# Designing a minibinder for AmmeMemoRadiSam system protein A

The target is AmmeMemoRadiSam system protein A from Campylobacterales.

Target sequence, possibly one domain of the protein: MDKQLILELSKKAILQKFDKNIEIDKIILKQKYPFLSEKRASFVTINKYGKLRGCIGSLIATKSLLDDLISNSYMAAFEDPRFFELSIEEFKECEIEISILSHPQELNYKDFNDLKDKLIPNIHGVILEFDGRRSTFLPQVWQMLPKFEDFFAQLCFKGSFEIDEKFKPKVYTYEVELIK

Starting binder sequence: NAADELFEKFLEEKLGLSPEQVKRIKKILKKSKKIGEILRKLFLEALDGGDPFEEQKEYNKGLEAVKKEDLSEEERKEILNVLKKYAAYVRRNQ

Modelled complex:
Amino acid sequence: MDKQLILELSKKAILQKFDKNIEIDKIILKQKYPFLSEKRASFVTINKYGKLRGCIGSLIATKSLLDDLISNSYMAAFEDPRFFELSIEEFKECEIEISILSHPQELNYKDFNDLKDKLIPNIHGVILEFDGRRSTFLPQVWQMLPKFEDFFAQLCFKGSFEIDEKFKPKVYTYEVELIK
Amino acid sequence: NAADELFEKFLEEKLGLSPEQVKRIKKILKKSKKIGEILRKLFLEALDGGDPFEEQKEYNKGLEAVKKEDLSEEERKEILNVLKKYAAYVRRNQ
Repeated sequence: MDKQLILELSKKAILQKFDKNIEIDKIILKQKYPFLSEKRASFVTINKYGKLRGCIGSLIATKSLLDDLISNSYMAAFEDPRFFELSIEEFKECEIEISILSHPQELNYKDFNDLKDKLIPNIHGVILEFDGRRSTFLPQVWQMLPKFEDFFAQLCFKGSFEIDEKFKPKVYTYEVELIK
Repeated sequence: NAADELFEKFLEEKLGLSPEQVKRIKKILKKSKKIGEILRKLFLEALDGGDPFEEQKEYNKGLEAVKKEDLSEEERKEILNVLKKYAAYVRRNQ
């Protein structure tokens, strides 16, 4: 995976709004770099002087990495509801970080004690799926909730799950690769 | 419980509320379970650094709940202050 290329493509996706002559030839890029064709989820974070300026991402890999990256880069710059649209002048003061998510893998477990033993704090992002609903925490949440019991209880609360004898969620884990 | 303790620490340490303000907020949350659930979910979204569209939806639910719930004008101002400090925190730290 070419980290410099990924960062450059994110910047181009944003700069296209300001310069129509900037082109991203998806066909050529996918031919030259096959990893861009793989379905991968990404998060794009824009920081200004070390502070959040925009962040849009995907938890589910429904698009090629290239398409997901372009979409999330554009939306982080111009469609994050917490911020006004990024100007070209402001963009020059910004830094981009990209997180590439691994495909979520189902984690088989016997009971919650076994689940506790199998989850790796600060490495695993966790998705719970139960009764048609999902709840997820990124790996960074372990920093505030380092104990499994706290992490799991809050993840269930976030999803509005009731922990009772019928509660046997599917659990998926994923990991994040940071590019900056 | 551990969840309540983390939420209270978030109000004090991250949003900068005084212990007296937290005490008043806790009383308000006993009167309105709906506002309590909304504020708790906003707290969990801030921990996750998650989906800004879901965070905005929950924030807007908070603004609506302040209008609709049976609260005094002073209690409404207290919750609106929490929401304002939450928005400032998110912009500063995410």

Every structure and binding outcome here is a prediction from a modelled interface, not a measurement.

## 1. Binder positions 3 and 44

True or false: phenylalanine in place of Ala3, with methionine in place of Leu44, weakens the starting design's predicted binding.

Result: True, by a large margin, so the starting design remains the parent, the best design so far. Its Ala3 touches target Gln154, while Leu44, on helix 3, rests against target Gln154 and Lys158. The variant cannot be placed reliably, and neither substitution can be blamed alone.

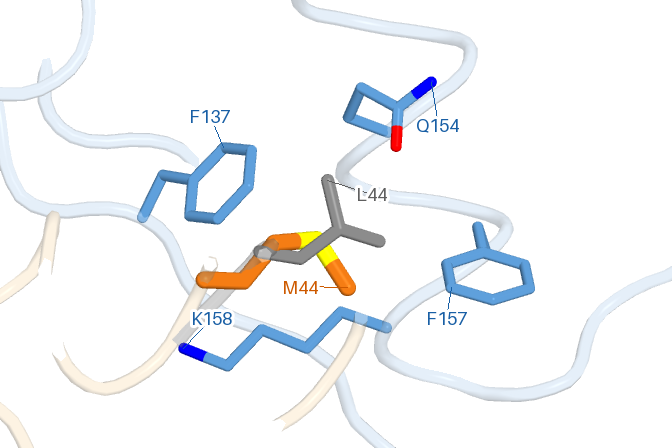
Methionine in place of Leu44 near target Phe137, Gln154, Phe157 and Lys158, with the old side chain gray, the new one orange and target residues blue. Dashes in these pictures mark polar contacts in a single prediction; the discussion ignores those that don't recur across predictions.

## 2. Binder position 40

Does leucine in place of Arg40 weaken or strengthen the modelled grip?

Result: It weakens the modelled grip, and the parent stays. Arg40, on helix 3, lies against target Phe157. Arginine's flat, charged tip may suit that aromatic ring better than leucine does, though the variant's placement is uncertain.

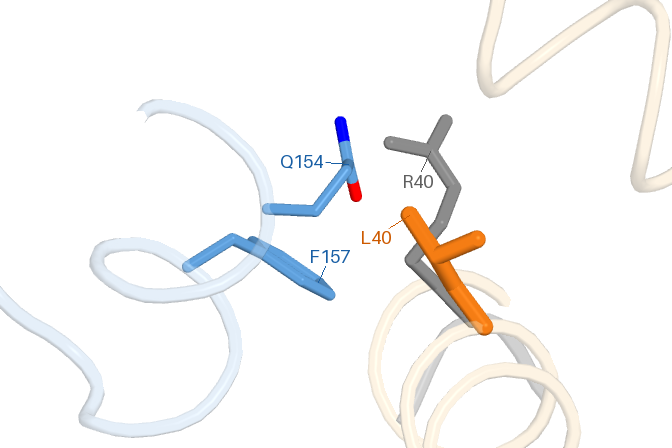
Leucine in place of Arg40, near target Gln154 and Phe157.

## 3. Binder position 87

Does proline in place of Ala87 give the target a stronger predicted partner?

Result: Yes, a stronger predicted partner, which becomes the parent. Neither residue at this helix 6 position steadily touches the target. Nearby, binder Ala88 gains contact with target Arg82 and binder Arg91 with target Phe83, while binder Leu47 loses target Leu145. Proline restricts the backbone, so it may help by repositioning its neighbors.

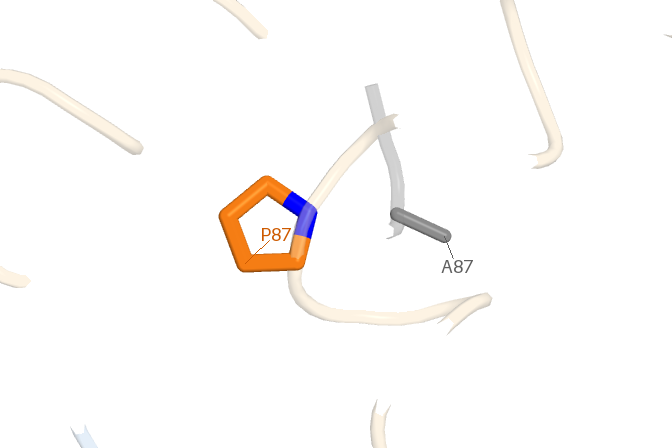
Proline in place of Ala87, with no target residue close enough to draw.

## 4. Binder positions 47 and 94

Does the variant with histidine in place of Leu47 and isoleucine in place of Gln94 show enhanced predicted affinity?

Result: No, predicted affinity is diminished, and the parent stays. Histidine keeps leucine's contact with target Met144, while the binder's last residue loses a faint brush with target Phe84. The binder shifts: its Phe43 reaches Met144, but its Leu44 leaves target Lys158 and its Ala88 leaves target Arg82. The more polar histidine may be a poorer neighbor for methionine.

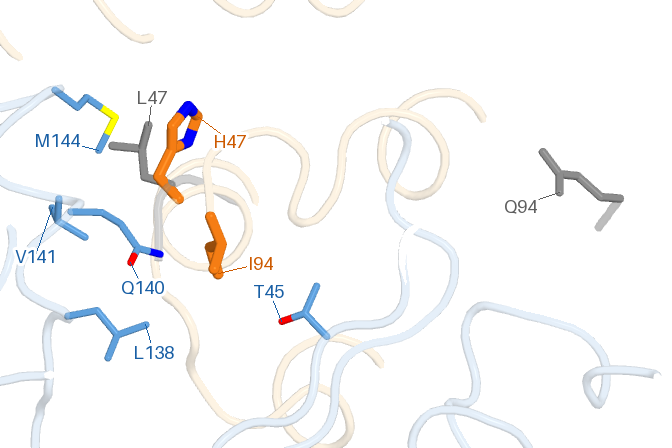
Histidine in place of Leu47 and isoleucine in place of Gln94, with target Gln140, Val141 and Met144.

## 5. Binder positions 48 and 88

True or false: isoleucine in place of Asp48, with tryptophan in place of Ala88, weakens computed binding.

Result: True, so neither is kept. Asp48, on helix 3, hydrogen-bonds to the backbone of target Leu138 and forms a salt bridge with target Lys158. Isoleucine still touches target Phe137 and Leu138 but can make neither polar interaction. That loss may outweigh tryptophan's wider reach, which adds target Pro81 to Arg82.

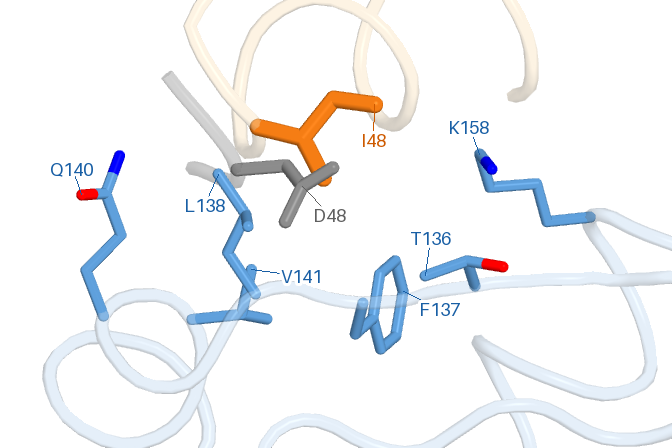
Isoleucine in place of Asp48, near target Phe137, Leu138, Val141 and Lys158.

## 6. Binder positions 6 and 88

Do glutamate in place of Leu6 and leucine in place of Ala88 loosen or tighten the predicted grip?

Result: They loosen the predicted grip and are dropped. Leu6, on helix 1, touches target Met144 and Leu145, whereas glutamate keeps only Met144, plausibly because charge suits this greasy patch poorly. The binder also moves, with position 88 losing target Arg82 and binder Arg91 losing target Phe83.

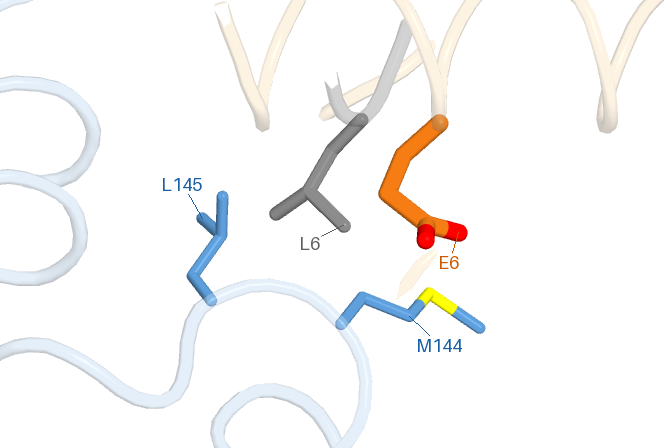
Glutamate in place of Leu6, near target Met144 and Leu145.

## 7. Binder positions 45 and 52

Do tyrosine in place of Glu45 and valine in place of Pro52 make a stronger predicted partner than the parent?

Result: Yes, and both carry forward. Tyrosine trades a salt bridge with target Lys158 for packing against that residue. Valine, on helix 4, keeps proline's contacts with target Ile56, Pro81 and Arg82 but not Asp80, and binder Ala88 loses Arg82. The tyrosine ring may suit lysine's hydrocarbon stem, or valine may fit better; their effects cannot be separated.

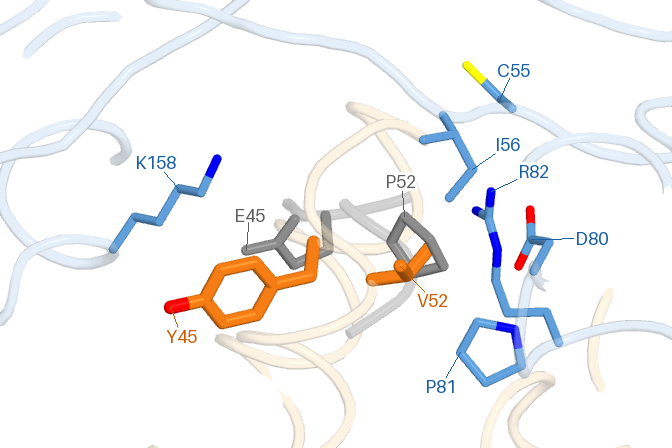
Valine in place of Pro52 and tyrosine in place of Glu45, with target Ile56, Pro81, Arg82 and Lys158.

## 8. Binder positions 48 and 91

Is computed affinity enhanced by serine in place of Asp48 and methionine in place of Arg91?

Result: No, computed affinity falls, and the parent stays. Serine touches target Phe137 and hydrogen-bonds to target Lys158, but the salt bridge disappears, as do hydrogen bonds to target Leu138 and Gln140. Binder position 91 swaps target Phe84 for Pro81. Polarity without charge may be insufficient at position 48, although methionine could share the blame.

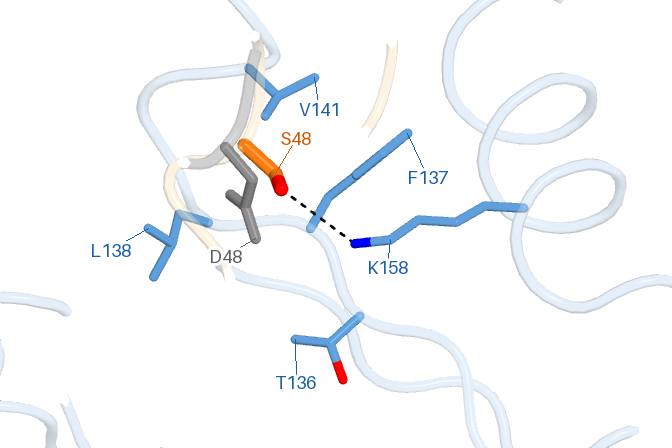
Serine in place of Asp48, near target Phe137, Leu138 and Lys158.

## 9. Binder positions 44 and 94

True or false: lysine in place of Leu44, with arginine in place of Gln94, makes a weaker predicted binder.

Result: True, predicted binding is far weaker, and both are dropped. Leu44 nestles among target Phe137, Gln154, Phe157 and Lys158, while Gln94 has no lasting contact. No dependable arrangement emerges for the variant. A likely cause is burying a positive charge beside the target's lysine.

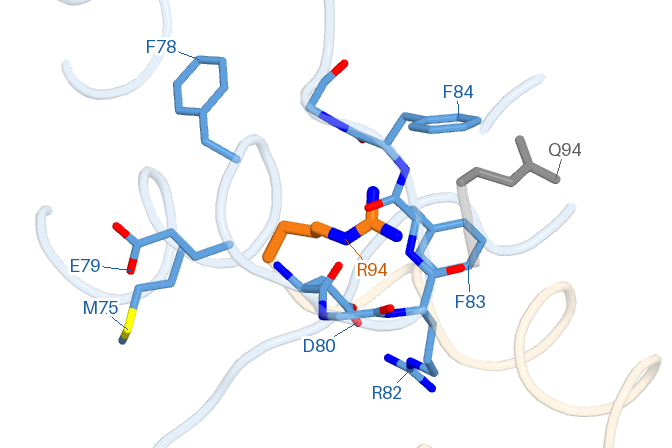
Arginine in place of Gln94, overlaid on the parent's pose near target Arg82, Phe83, Phe84 and Glu85.

## 10. Binder positions 6 and 36

Do glutamine in place of Leu6 and aspartate in place of Gly36 weaken or strengthen the modelled grip?

Result: They strengthen the modelled grip, giving a new parent. Glutamine keeps target Met144 but loses Leu145, and position 36, on helix 3, has no steady contact before or after. Binder Asp51 gains a salt bridge to target Lys158, while binder Asp48 loses its hydrogen bonds to target Leu138 and Gln140. These mixed changes do not clearly explain the gain; replacing a flexible glycine may steady the helix.

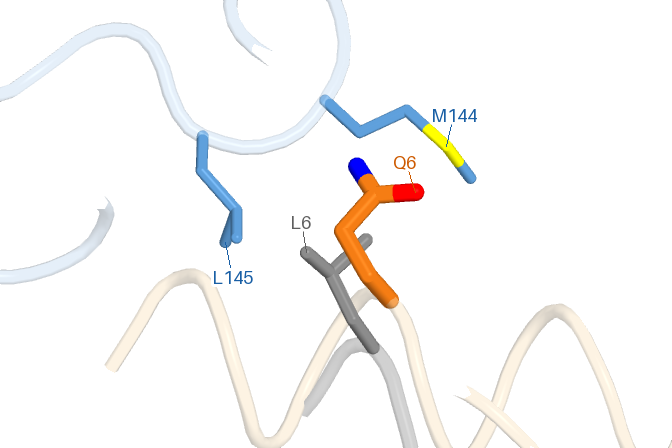
Glutamine in place of Leu6, near target Met144 and Leu145.

## 11. Binder positions 44 and 55

Does the target get a stronger predicted partner with lysine in place of Leu44 and proline in place of Glu55?

Result: No, a much weaker predicted partner, so the parent stays. Leu44 contacts target Gln154, Phe157 and Lys158, and Glu55 forms a salt bridge with target Arg82. The variant's placement is unresolved. Lysine again brings charge to a packing site, while proline cannot form the bridge and may distort helix 4.

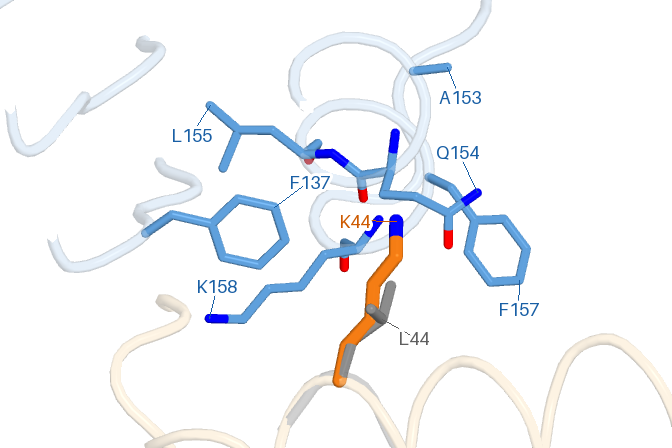
Lysine in place of Leu44, overlaid on the parent's pose near target Phe137, Gln154, Phe157 and Lys158.

## 12. Binder positions 51 and 56

Does the variant with glutamate in place of Asp51 and methionine in place of Gln56 show enhanced predicted affinity?

Result: Yes, and it becomes the parent. The longer glutamate preserves the binder loop's salt bridge to target Lys158. Methionine, on helix 4, settles against target Pro81, where glutamine had no steady contact, and binder Asp48 regains its hydrogen bond to the backbone of target Leu138. Added nonpolar packing and a better-spaced bridge could each contribute.

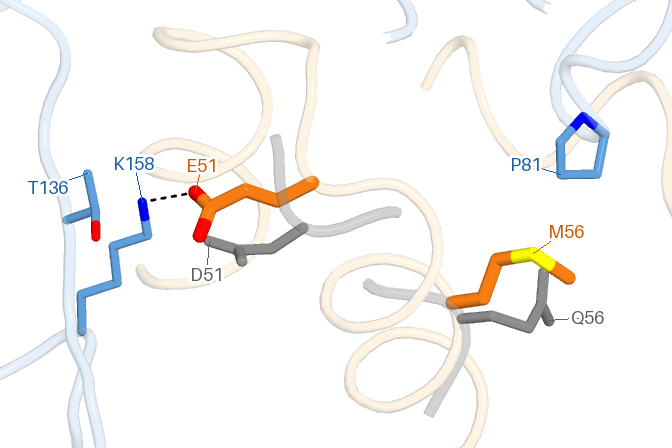
Glutamate in place of Asp51 and methionine in place of Gln56, with target Pro81, Thr136 and Lys158.

## 13. Binder positions 6 and 87

True or false: leucine in place of Gln6, with leucine in place of Pro87, weakens predicted binding.

Result: False; predicted binding barely shifts, and the parent stays. Binder Leu6 and Leu47 regain target Leu145, and binder Phe53 meets target Pro81. However, binder Asp48 loses its bridge to target Lys158, binder Arg91 leaves target Phe83, and position 87 no longer grazes target Arg82. The gains and losses may cancel.

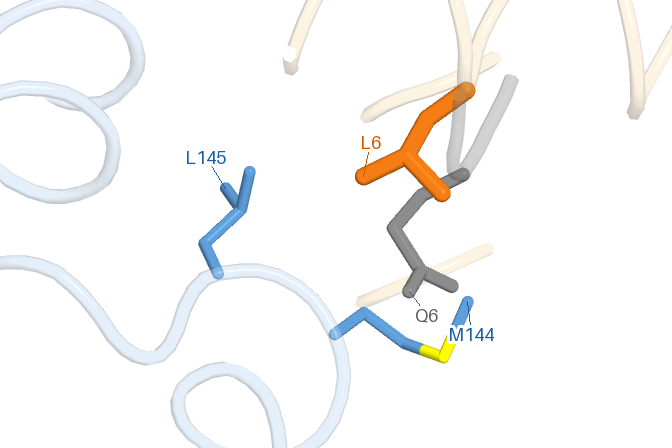
Leucine in place of Gln6, near target Met144 and Leu145.

## 14. Binder positions 37 and 51

Is the computed grip weakened or strengthened by lysine in place of Glu37 and isoleucine in place of Glu51?

Result: The computed grip is greatly weakened, and neither is kept. Position 37 still touches target Phe157, but isoleucine forfeits the bridge to target Lys158. Binder Val52 also loses target Arg82, and binder Met56 loses target Pro81. Removing acids and adding a base probably makes the binder less welcoming to Lys158.

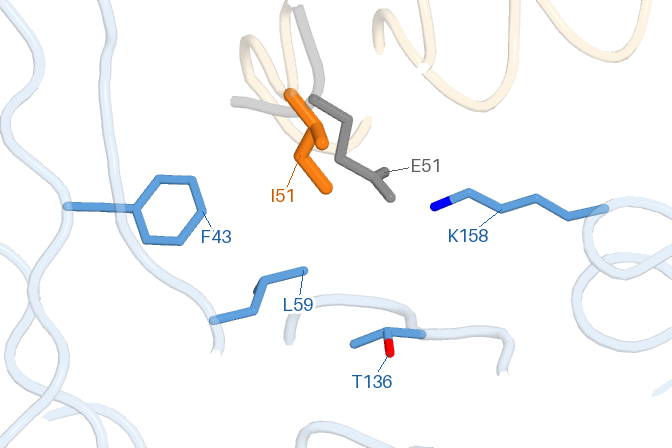
Isoleucine in place of Glu51, near target Phe43, Leu59, Thr136 and Lys158.

## 15. Binder positions 40 and 45

Do leucine in place of Arg40 and phenylalanine in place of Tyr45 give the target a stronger modelled partner?

Result: No, a weaker modelled partner, so the parent stays. Leucine still meets target Phe157 and phenylalanine still meets target Lys158, so the contacts do not explain the decline. Leucine at position 40 also fares worse alone in variant 2, suggesting that arginine offers more than simple packing.

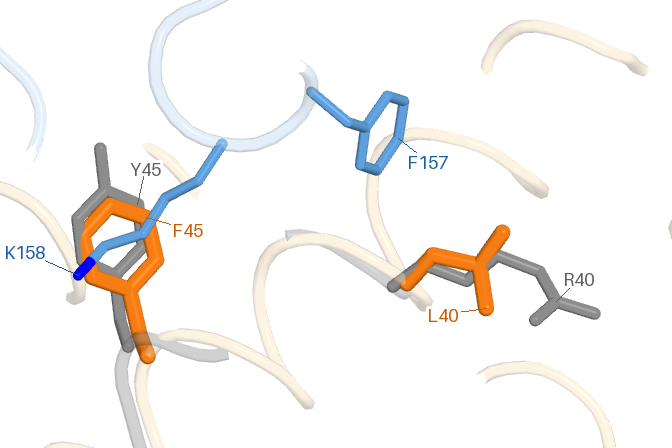
Leucine in place of Arg40 and phenylalanine in place of Tyr45, with target Phe157 and Lys158.

## 16. Binder positions 6 and 41

Do phenylalanine in place of Gln6 and glutamate in place of Lys41 enhance predicted affinity?

Result: No, predicted affinity drops sharply, and both are discarded. Phenylalanine extends beyond target Met144 to Leu145 and Pro146. On helix 3, glutamate keeps target Phe157 but loses lysine's contact with target Lys158 and its hydrogen bond to target Ser160. Those losses may dominate, though the bulky ring could also fit poorly.

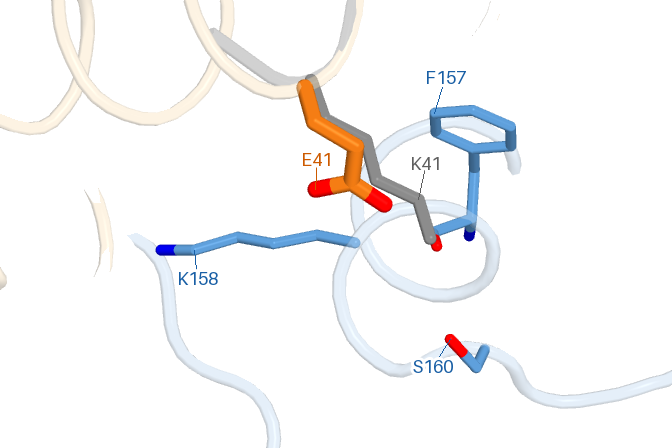
Glutamate in place of Lys41, near target Phe157, Lys158 and Ser160.

## 17. Binder positions 44 and 47

True or false: phenylalanine in place of Leu44, with lysine in place of Leu47, weakens modelled binding.

Result: True, and greatly, so the parent stays. Leu44 fills the site between target Phe137 and Phe157. Leu47 touches target Val141 and Met144, with a backbone hydrogen bond to target Gln140. The variant has no trustworthy bound model, but phenylalanine may crowd its site while lysine puts charge on a nonpolar patch.

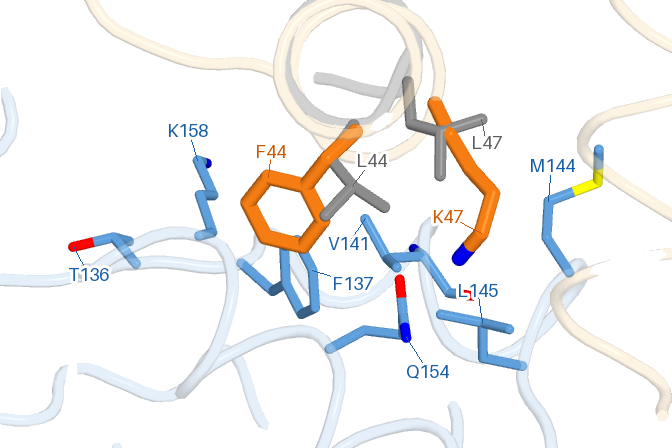
Lysine in place of Leu47 and phenylalanine in place of Leu44, overlaid on the parent's pose near target Phe137, Val141, Met144 and Lys158.

## 18. Binder position 44

Does isoleucine in place of Leu44 weaken or strengthen the predicted grip?

Result: It weakens the predicted grip, and the parent stays. Both isomers touch target Phe137, Gln154, Phe157 and Lys158. Binder Leu47, Glu51 and Phe53 gain target Leu145, Leu59 and Pro81 respectively, while binder Asp48 loses its packing against target Leu138. Isoleucine matches leucine in size but branches nearer the backbone, so shape probably matters here.

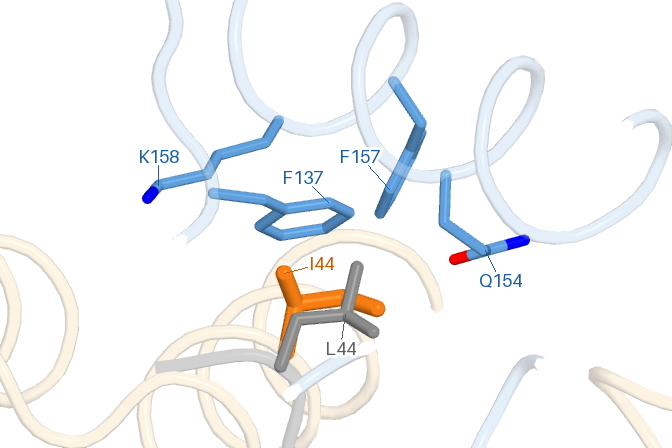
Isoleucine in place of Leu44, near target Phe137, Gln154, Phe157 and Lys158.

## The best design

Variant 12 is the best overall, with far better predicted binding than the start. It carries the new residues Gln6, Asp36, Tyr45, Glu51, Val52, Met56 and Pro87.

Final binder sequence: NAADEQFEKFLEEKLGLSPEQVKRIKKILKKSKKIDEILRKLFLYALDGGEVFEEMKEYNKGLEAVKKEDLSEEERKEILNVLKKYPAYVRRNQ

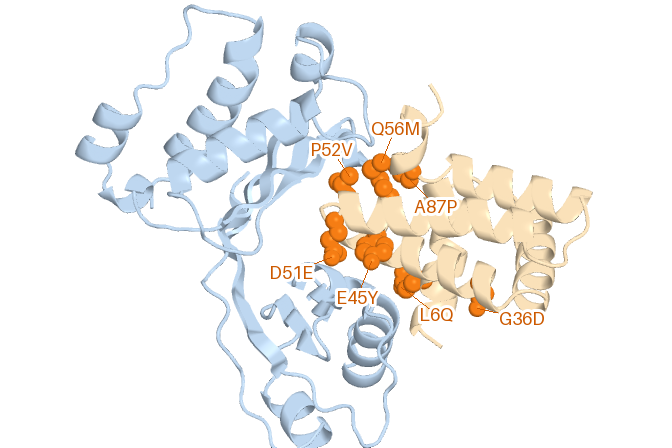
The final complex, with the target pale blue, the binder pale orange and side chains that differ from the start as orange spheres.

## What this target wants from a binder

The predictions favor an interface built on binder helix 3, with leucine at position 44 against target Phe137, Gln154, Phe157 and Lys158. Around it, they favor binder Arg40 against target Phe157, binder Lys41 reaching target Ser160, and nonpolar binder Leu47 on target Val141 and Met144. Target Lys158 is best served by acids at binder positions 48 and 51, with binder Tyr45 alongside.

At the target loop around Pro81 and Arg82, the favored binder offers nonpolar Val52 and Met56, acidic Glu55, and Arg91 for hydrogen bonds to the target backbone. Binder Pro87 appears to help indirectly.

The predictions discourage replacing binder Leu44, even with isoleucine, or putting leucine at position 40. With less certainty, because the substitutions come in pairs, they also discourage removing the acids at 48 and 51, reversing the charge at 41, or making 47 polar. Extra contacts alone do not ensure stronger predicted binding.